We begin with a 119-residue nanobody and its target, a LiaF domain-containing protein from Nonomuraea, of which this sequence may be a single domain. Every structure and every effect on binding that we discuss is computed rather than measured.

Here is the target: MSASRRPAAIERQVIHSKFSKVVRKGRWVASRHTALSAWFGALIIDLSDAVLPGREISIHADAMFSKVIVRVPENAQVVDEGSSLFGKRNVTAGSTGDGPLIRVLGTSRFSKVIVTRGKDDWNLH

And here is the starting design: EVQLVESGGGLVQPGGSLRLSCAASGRTFSIEFIGWFRQAPGQEREFVALIIWSNGITDYSDSAKGRFTISRDNAKNTVYLQMNSLKPEDTGVYFCAARLKDDDYRLYWGQGTQVTVSS

Backbone model:
Amino acid sequence: MSASRRPAAIERQVIHSKFSKVVRKGRWVASRHTALSAWFGALIIDLSDAVLPGREISIHADAMFSKVIVRVPENAQVVDEGSSLFGKRNVTAGSTGDGPLIRVLGTSRFSKVIVTRGKDDWNLH
Amino acid sequence: EVQLVESGGGLVQPGGSLRLSCAASGRTFSIEFIGWFRQAPGQEREFVALIIWSNGITDYSDSAKGRFTISRDNAKNTVYLQMNSLKPEDTGVYFCAARLKDDDYRLYWGQGTQVTVSS
Repeated sequence: MSASRRPAAIERQVIHSKFSKVVRKGRWVASRHTALSAWFGALIIDLSDAVLPGREISIHADAMFSKVIVRVPENAQVVDEGSSLFGKRNVTAGSTGDGPLIRVLGTSRFSKVIVTRGKDDWNLH
Repeated sequence: EVQLVESGGGLVQPGGSLRLSCAASGRTFSIEFIGWFRQAPGQEREFVALIIWSNGITDYSDSAKGRFTISRDNAKNTVYLQMNSLKPEDTGVYFCAARLKDDDYRLYWGQGTQVTVSS
């Protein structure tokens, strides 16, 4: 079926924020499976202009006393399989087009996890 | 902003107890949580316990559960860490830290108080 597959370091990526703020935005290259680990910090991941490795990717977000923001393309199909304990999850689930499938997983404690669409500037606060 | 002053550290024998205090001043009405962190020589600073300011909900690290108790005195803007059944592994500098509601991730740190558990 897919005979010309290029093996790459884009299959899995881990992004950590510990007592810090980490931002990924612009035309950065996203992995098929991205693990976000935030611990008393902030992680801001903007996929709206990113180079995506295919039509399905996963974001596994584990957060403790942190703020995690993931911005997805406006046409993305978002499936939220994550959970929260003593925190908030504001995840824009469902489909608004025929864009990439983005699966959001992971657990958060005492954290705010936000998944939003488009390029609005309001989420940097 | 918020200033934090720790006290109550010292030298104690294994099995003993200590009570740490963290007095907060400044913009205390904006506090989201106050917590305790510790750092042993050559190691990263680690979470011990915290208390959510608005509702009093507490959280503890695995190493602290069952031995340590965090509490607060609203009238004094003070948070306490009662440490029982102390072990040599609990030795380190204990820091109080707070996050304000209007901050993304910034922690305001105290200067630390030394806890030494030794025979």

Numbering runs sequentially along each chain, without an antibody scheme. The nanobody sits on a group of phenylalanines in the target's loops. Its framework residues F37, F47 and W109, along with L107 in CDR3, cover the target's F19 and F40. F33 in CDR1 and L50 in CDR2 rest on the target's F40 and F65, while I52 and I57 extend the contact toward the target's F86 and F110.

Three salt bridges join the chains: the binder's E44, D59 and D104 pair with the target's K18, R109 and K67, respectively. In CDR3, R99 hydrogen-bonds to the backbone of the target's F65, and Y105 lies across the target's S20, K21, G41 and A42.

Each trial mutates the running best, which for now is this starting design, and is compared with it.

## Trial 1: R99H

What is modeled first is R99H, and it appears to impair binding severely. Arginine's long side chain reaches from CDR3 to the backbone of the target's F65. With histidine, no reliable pose emerges, plausibly because the shorter residue cannot make that hydrogen bond. We keep R99.

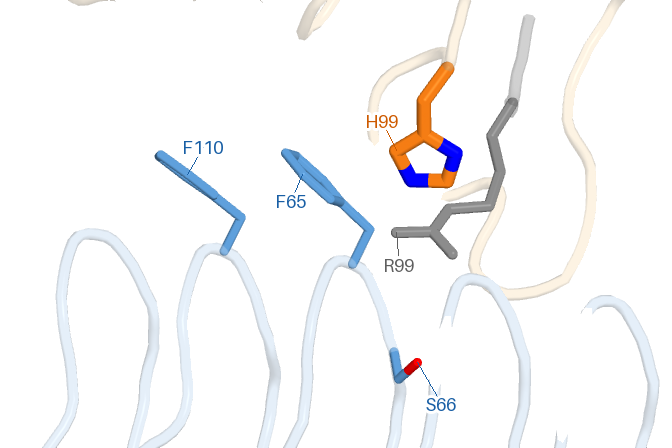
R99H beside the target's F65, S66 and F110, with the old side chain in gray, the new one in orange and target residues in blue. Throughout, dashed lines are the polar contacts of just the one model drawn; only those that persist from model to model count as bonds in the text.

## Trial 2: F33Q

As a result of F33Q, predicted affinity falls sharply. The CDR1 phenylalanine lies against the target's F40 and F65, and with glutamine the placement of the binder becomes uncertain. A polar amide is probably a poor partner for those nonpolar rings, so F33 stays.

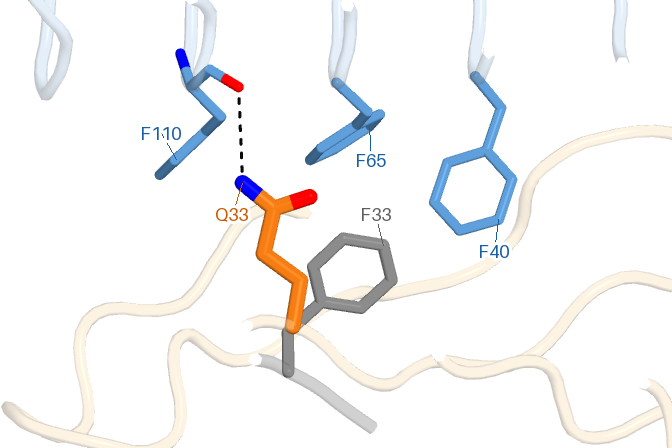
F33Q with the target's F40, F65 and F110.

## Trial 3: F33I

If we make F33I, binding is likely to be poorer. The penalty is smaller than with glutamine, but again there is no dependable pose. Hydrophobicity alone seems insufficient against the target's F40 and F65, which may need the reach and flat face of a ring. We retain phenylalanine.

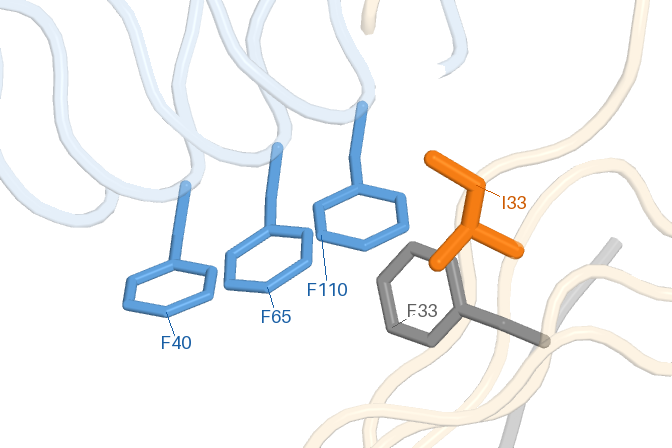
F33I with the target's F40, F65 and F110.

## Trial 4: R106I

The short version for R106I: likely worse binding. This CDR3 arginine has no consistent contact with the target, yet replacing it leaves the pose in doubt. The contacts do not explain this, though a beta-branched residue might disturb the loop. The mutation is dropped.

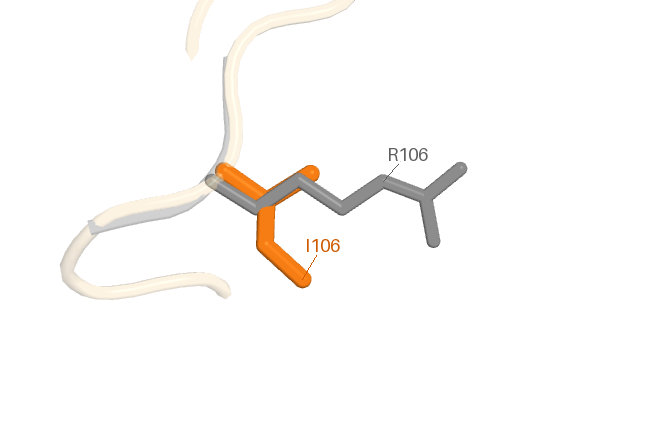
R106I, with no target residue near enough to draw.

## Trial 5: E32K/D103S/R106Y

Here we model E32K/D103S/R106Y, and it appears to enhance binding. None of these positions, one in CDR1 and two in CDR3, steadily touches the target before or after. Altered charge or loop shape could be responsible, but we cannot credit any single mutation. All three enter the running best.

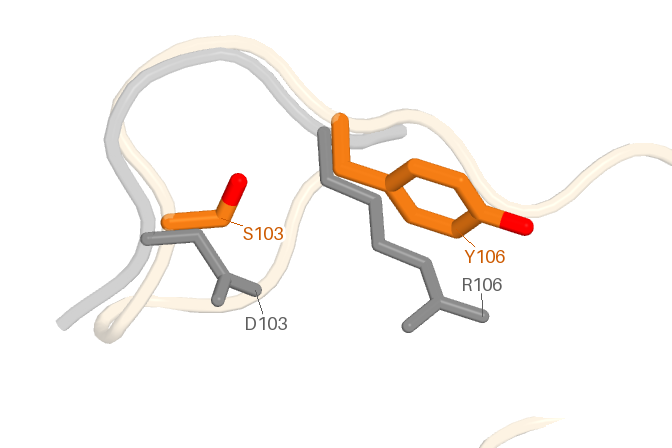
D103S and R106Y, with no target residue within drawing range.

## Trial 6: D104N

With D104N, predicted affinity drops steeply. The CDR3 aspartate rests against the target's K67 and forms a salt bridge with it. Asparagine has nearly the same shape without the charge, and it yields no trustworthy pose. That points to the charge as important, and D104 remains.

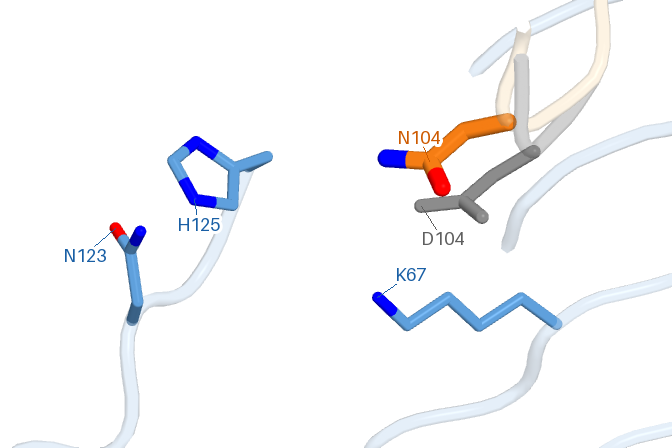
D104N with the target's K67, N123 and H125.

## Trial 7: L107S

If L107S is made, binding is likely to be much poorer. In the running best, this CDR3 leucine nestles against the target's F19 and F40. Small, polar serine presumably leaves those rings poorly covered, and the complex cannot be placed with confidence. We keep leucine.

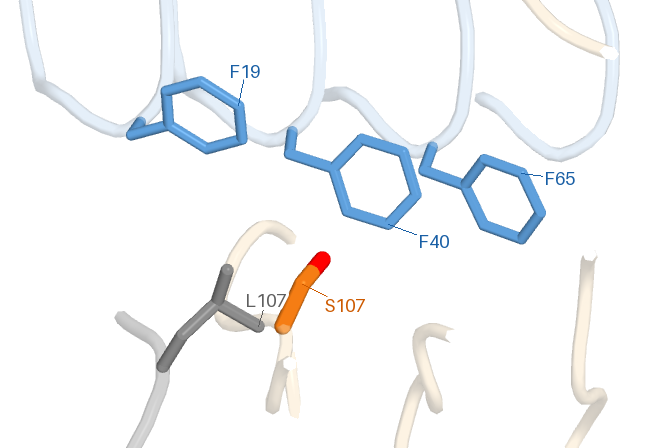
L107S with the target's F19, F40 and F65.

## Trial 8: D104G

In brief, for D104G: likely far worse binding. Glycine removes the side chain that pairs with the target's K67, and no convincing pose results. It may also loosen CDR3, although asparagine already suggests that losing the charge is costly enough. Aspartate stays.

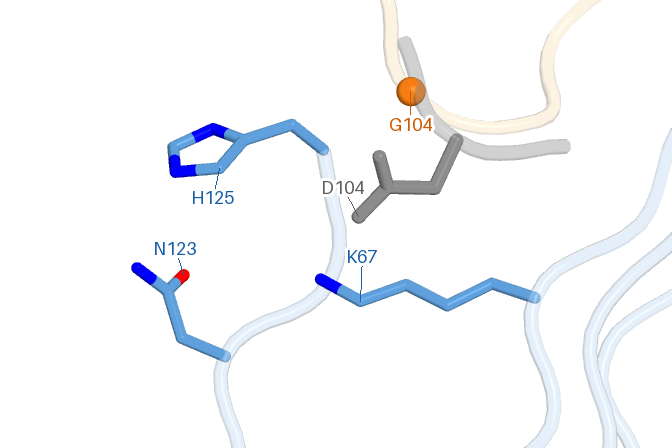
D104G with the target's K67, N123 and H125.

## Trial 9: D104T

Next we model D104T, which appears to impair binding. Threonine still touches the target's K67 but cannot form the salt bridge. Every neutral replacement so far fares worse than aspartate, supporting a role for the charge, though it is unclear why threonine costs less than the others. The running best is unchanged.

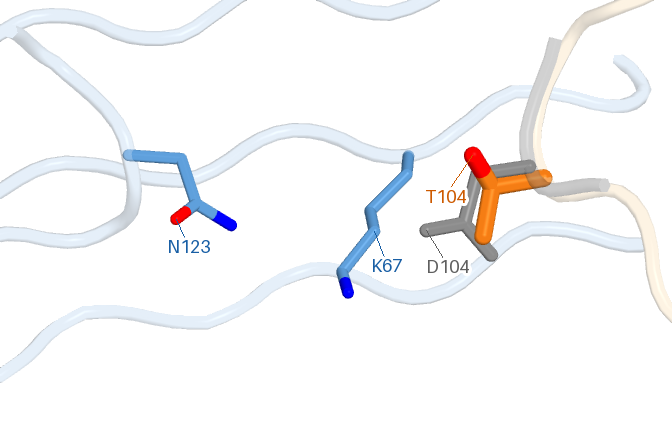
D104T with the target's K67 and N123.

## Trial 10: I52T/D59T/Y105F

As a result of I52T/D59T/Y105F, predicted affinity decreases. In CDR2, T52 keeps isoleucine's contact with the target's F110, though with a smaller, more polar side chain. D59 had touched that ring and paired with the target's R109, whereas T59 only grazes the target's M64, F65 and F110. In CDR3, F105 covers the same surface as tyrosine. The CDR2 changes are plausible suspects, but this trial cannot separate the three, and none is kept.

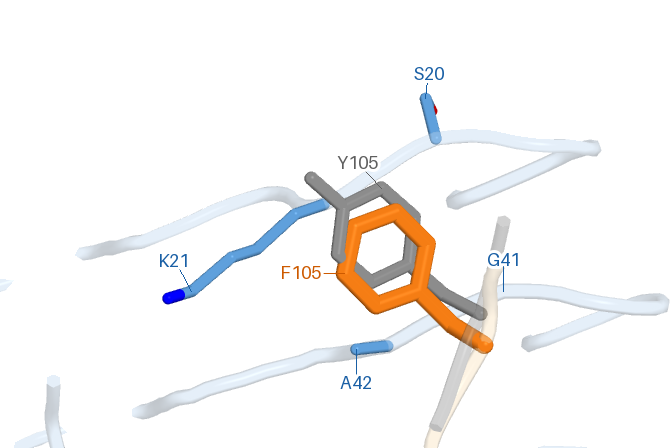
Y105F with the target's S20, K21, G41 and A42.

## Trial 11: F29D

If we make F29D, binding is likely to be better. Neither residue at this CDR1 position makes a lasting contact with the target, so any effect is presumably indirect. In the new model, the binder's D104 and Y105 also engage L124 and H125 at the target's C-terminus, including backbone hydrogen bonds to H125. How the mutation might encourage this is unclear. D29 joins the running best.

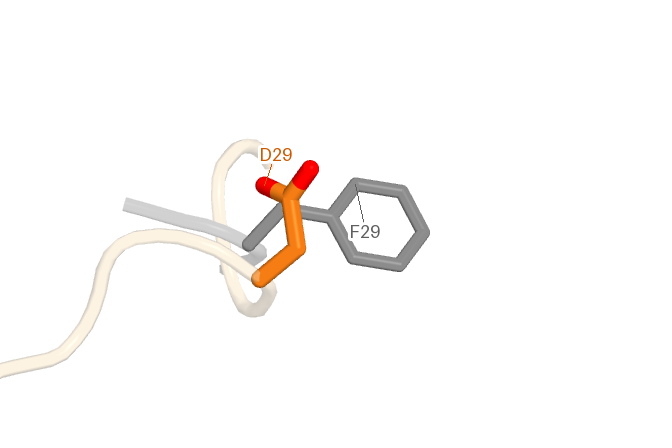
F29D, with no target residue close enough to show.

## Trial 12: L50S/Y105T/Y106F

The short version for L50S/Y105T/Y106F: likely much worse binding. The binder's L50 sits on the target's F40 and F65, Y105 spans the target's S20, K21, G41, A42 and C-terminus, and Y106 just brushes the target's H125. The variant has no reliable pose. Shrinking two well-packed side chains into polar ones is a reasonable explanation, but we cannot divide the blame. We discard the set.

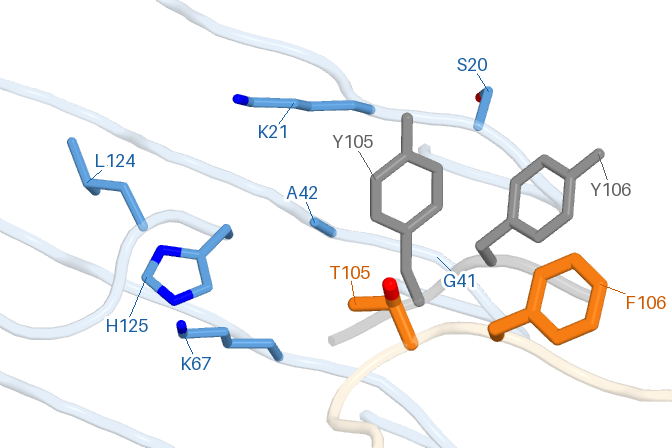
Y105T and Y106F with the target's S20, K21, G41, A42, K67, L124 and H125.

## Trial 13: K32E/W53R/K101E

What is modeled now is K32E/W53R/K101E, and it appears to impair binding greatly. These positions, one in each CDR, lack steady target contacts before and after. Elsewhere, however, the binder's I57 leaves the target's F110, and D104 loses both its packing on the target's L124 and its backbone-to-backbone bond with H125. The added negative charge or the lost tryptophan may shift the loops, but no mutation is isolated. None is carried forward.

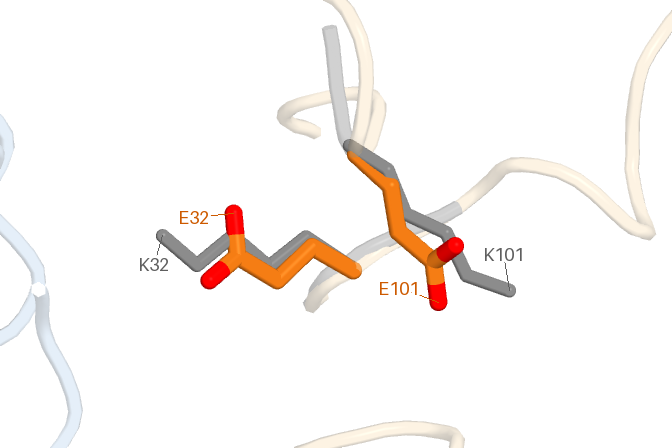
K101E and K32E, with the old binder laid onto the new pose and no target residue near enough to draw.

## Trial 14: K101R

With K101R, predicted affinity holds about level. Neither side chain at this CDR3 position consistently reaches the target, and both are long and positively charged, so little change makes sense. The running best keeps K101.

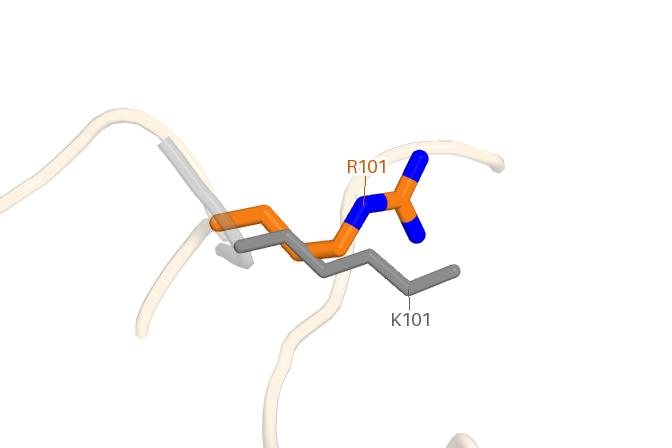
K101R, with no target residue within drawing range.

## Trial 15: F33L/I57L/D104T

If F33L/I57L/D104T is made, binding is likely to be far poorer. Beforehand, the binder's F33 contacts the target's F40 and F65, I57 contacts F86 and F110, and D104 engages K67 and the C-terminus. Afterward, no pose is dependable. D104T was unfavorable alone in an earlier design, as were other replacements of F33, so both may contribute. The effect of I57L is unknown, and all three are dropped.

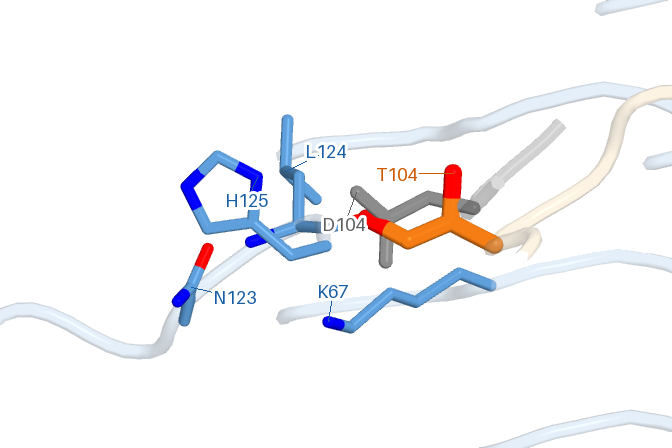
D104T with the target's K67, N123, L124 and H125.

## Trial 16: D59V

In brief, for D59V: likely better binding. This CDR2 position gives up its salt bridge with the target's R109 and instead packs against the target's F65 and F110, while the binder's I57 loses contact with F110. Nonpolar contact with the rings seems to outweigh those losses. Threonine, similar in shape but polar, only skimmed these rings in trial 10, although other mutations accompanied it. V59 enters the running best.

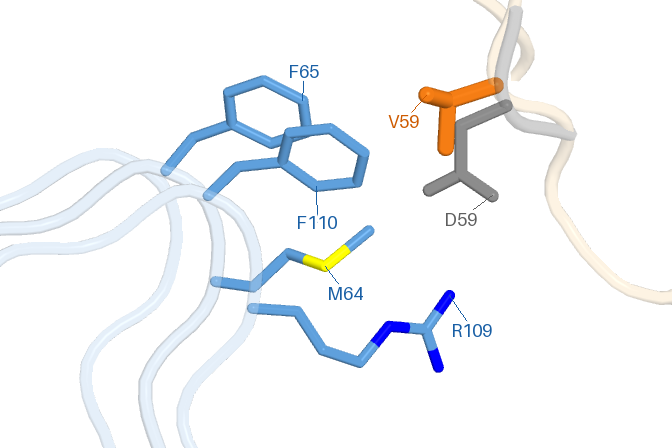
D59V with the target's M64, F65, R109 and F110.

## Trial 17: Y105F

We now model Y105F alone, and it appears to leave binding essentially unaffected. Phenylalanine preserves the packing on the target's S20, K21, G41, A42, L124 and H125, as well as the backbone bond to H125. The hydroxyl therefore seems dispensable, which points toward the CDR2 mutations as the trouble in trial 10. We stay with Y105.

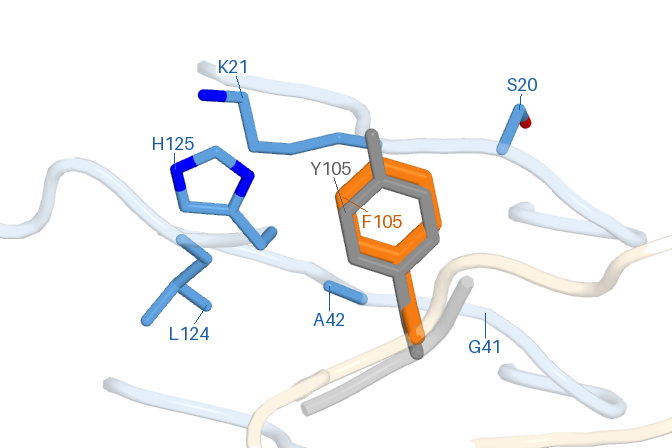
Y105F with the target's S20, K21, G41, A42, L124 and H125.

## Trial 18: L107Y

As a result of L107Y, predicted affinity decreases. Leucine here contacts the target's F19. Tyrosine keeps that contact, adds packing on the target's F40 and hydrogen-bonds to its backbone, but the binder's Y105 loses its backbone bond to the target's H125. The larger ring may displace CDR3, so added local contacts need not help overall. Together with serine, this suggests a preference for a medium-sized nonpolar residue, and L107 stays.

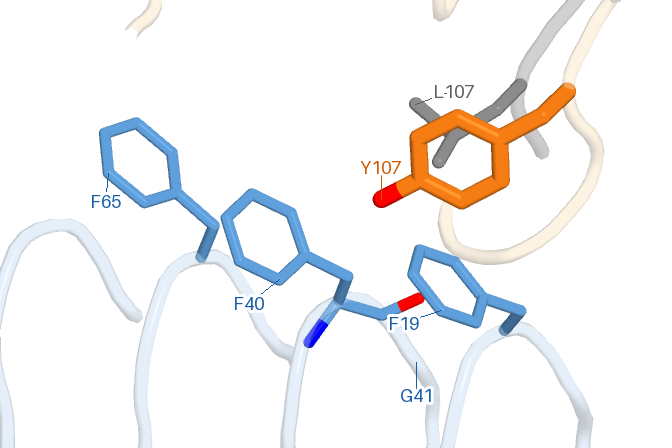
L107Y with the target's F19, F40, G41 and F65.

## The design and its interface

The best design overall comes from trial 16 and carries F29D/E32K/D59V/D103S/R106Y. It is predicted to bind far better than the start, with a confidently modeled interface. Of its five mutations, only D59V makes steady contact with the target.

Here is its sequence: EVQLVESGGGLVQPGGSLRLSCAASGRTDSIKFIGWFRQAPGQEREFVALIIWSNGITVYSDSAKGRFTISRDNAKNTVYLQMNSLKPEDTGVYFCAARLKDSDYYLYWGQGTQVTVSS

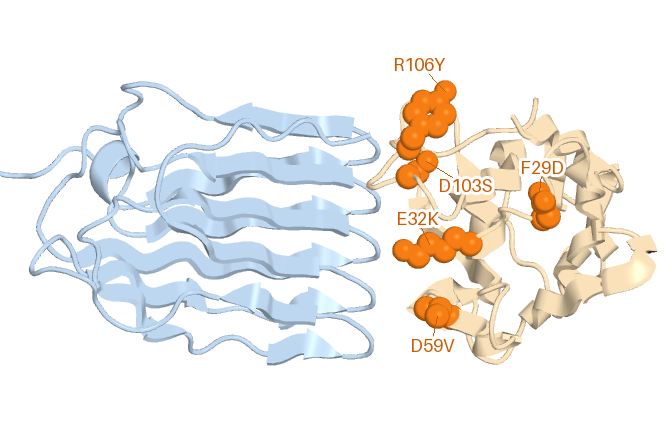
The final complex, with the target in pale blue, the binder in pale orange and side chains that differ from the start as orange spheres.

So what does this target want? The predictions favor nonpolar coverage of its F19, F40, F65 and F110. On the binder, that means phenylalanine at 33, leucine at 107 and valine at 59. The binder's F37, F47, L50, I52 and W109 complete that surface, while E44 and R45 engage the target's K18, although none of these is tested alone.

In CDR3, the predictions favor arginine at 99 to reach the backbone of the target's F65, aspartate at 104 to pair with the target's K67, and either tyrosine or phenylalanine at 105. They also seem to favor keeping this loop's backbone bonded to the target's H125.

They disfavor losing the ring at 33, the long side chain at 99 or the charge at 104, and putting either a small polar residue or a bulky ring at 107. Salt bridges need individual judgment, since the one to the target's K67 appears important and the one to R109 can be traded for packing. Finally, loop positions that do not touch the target can move predicted binding either way, so avoid assuming they are free to change.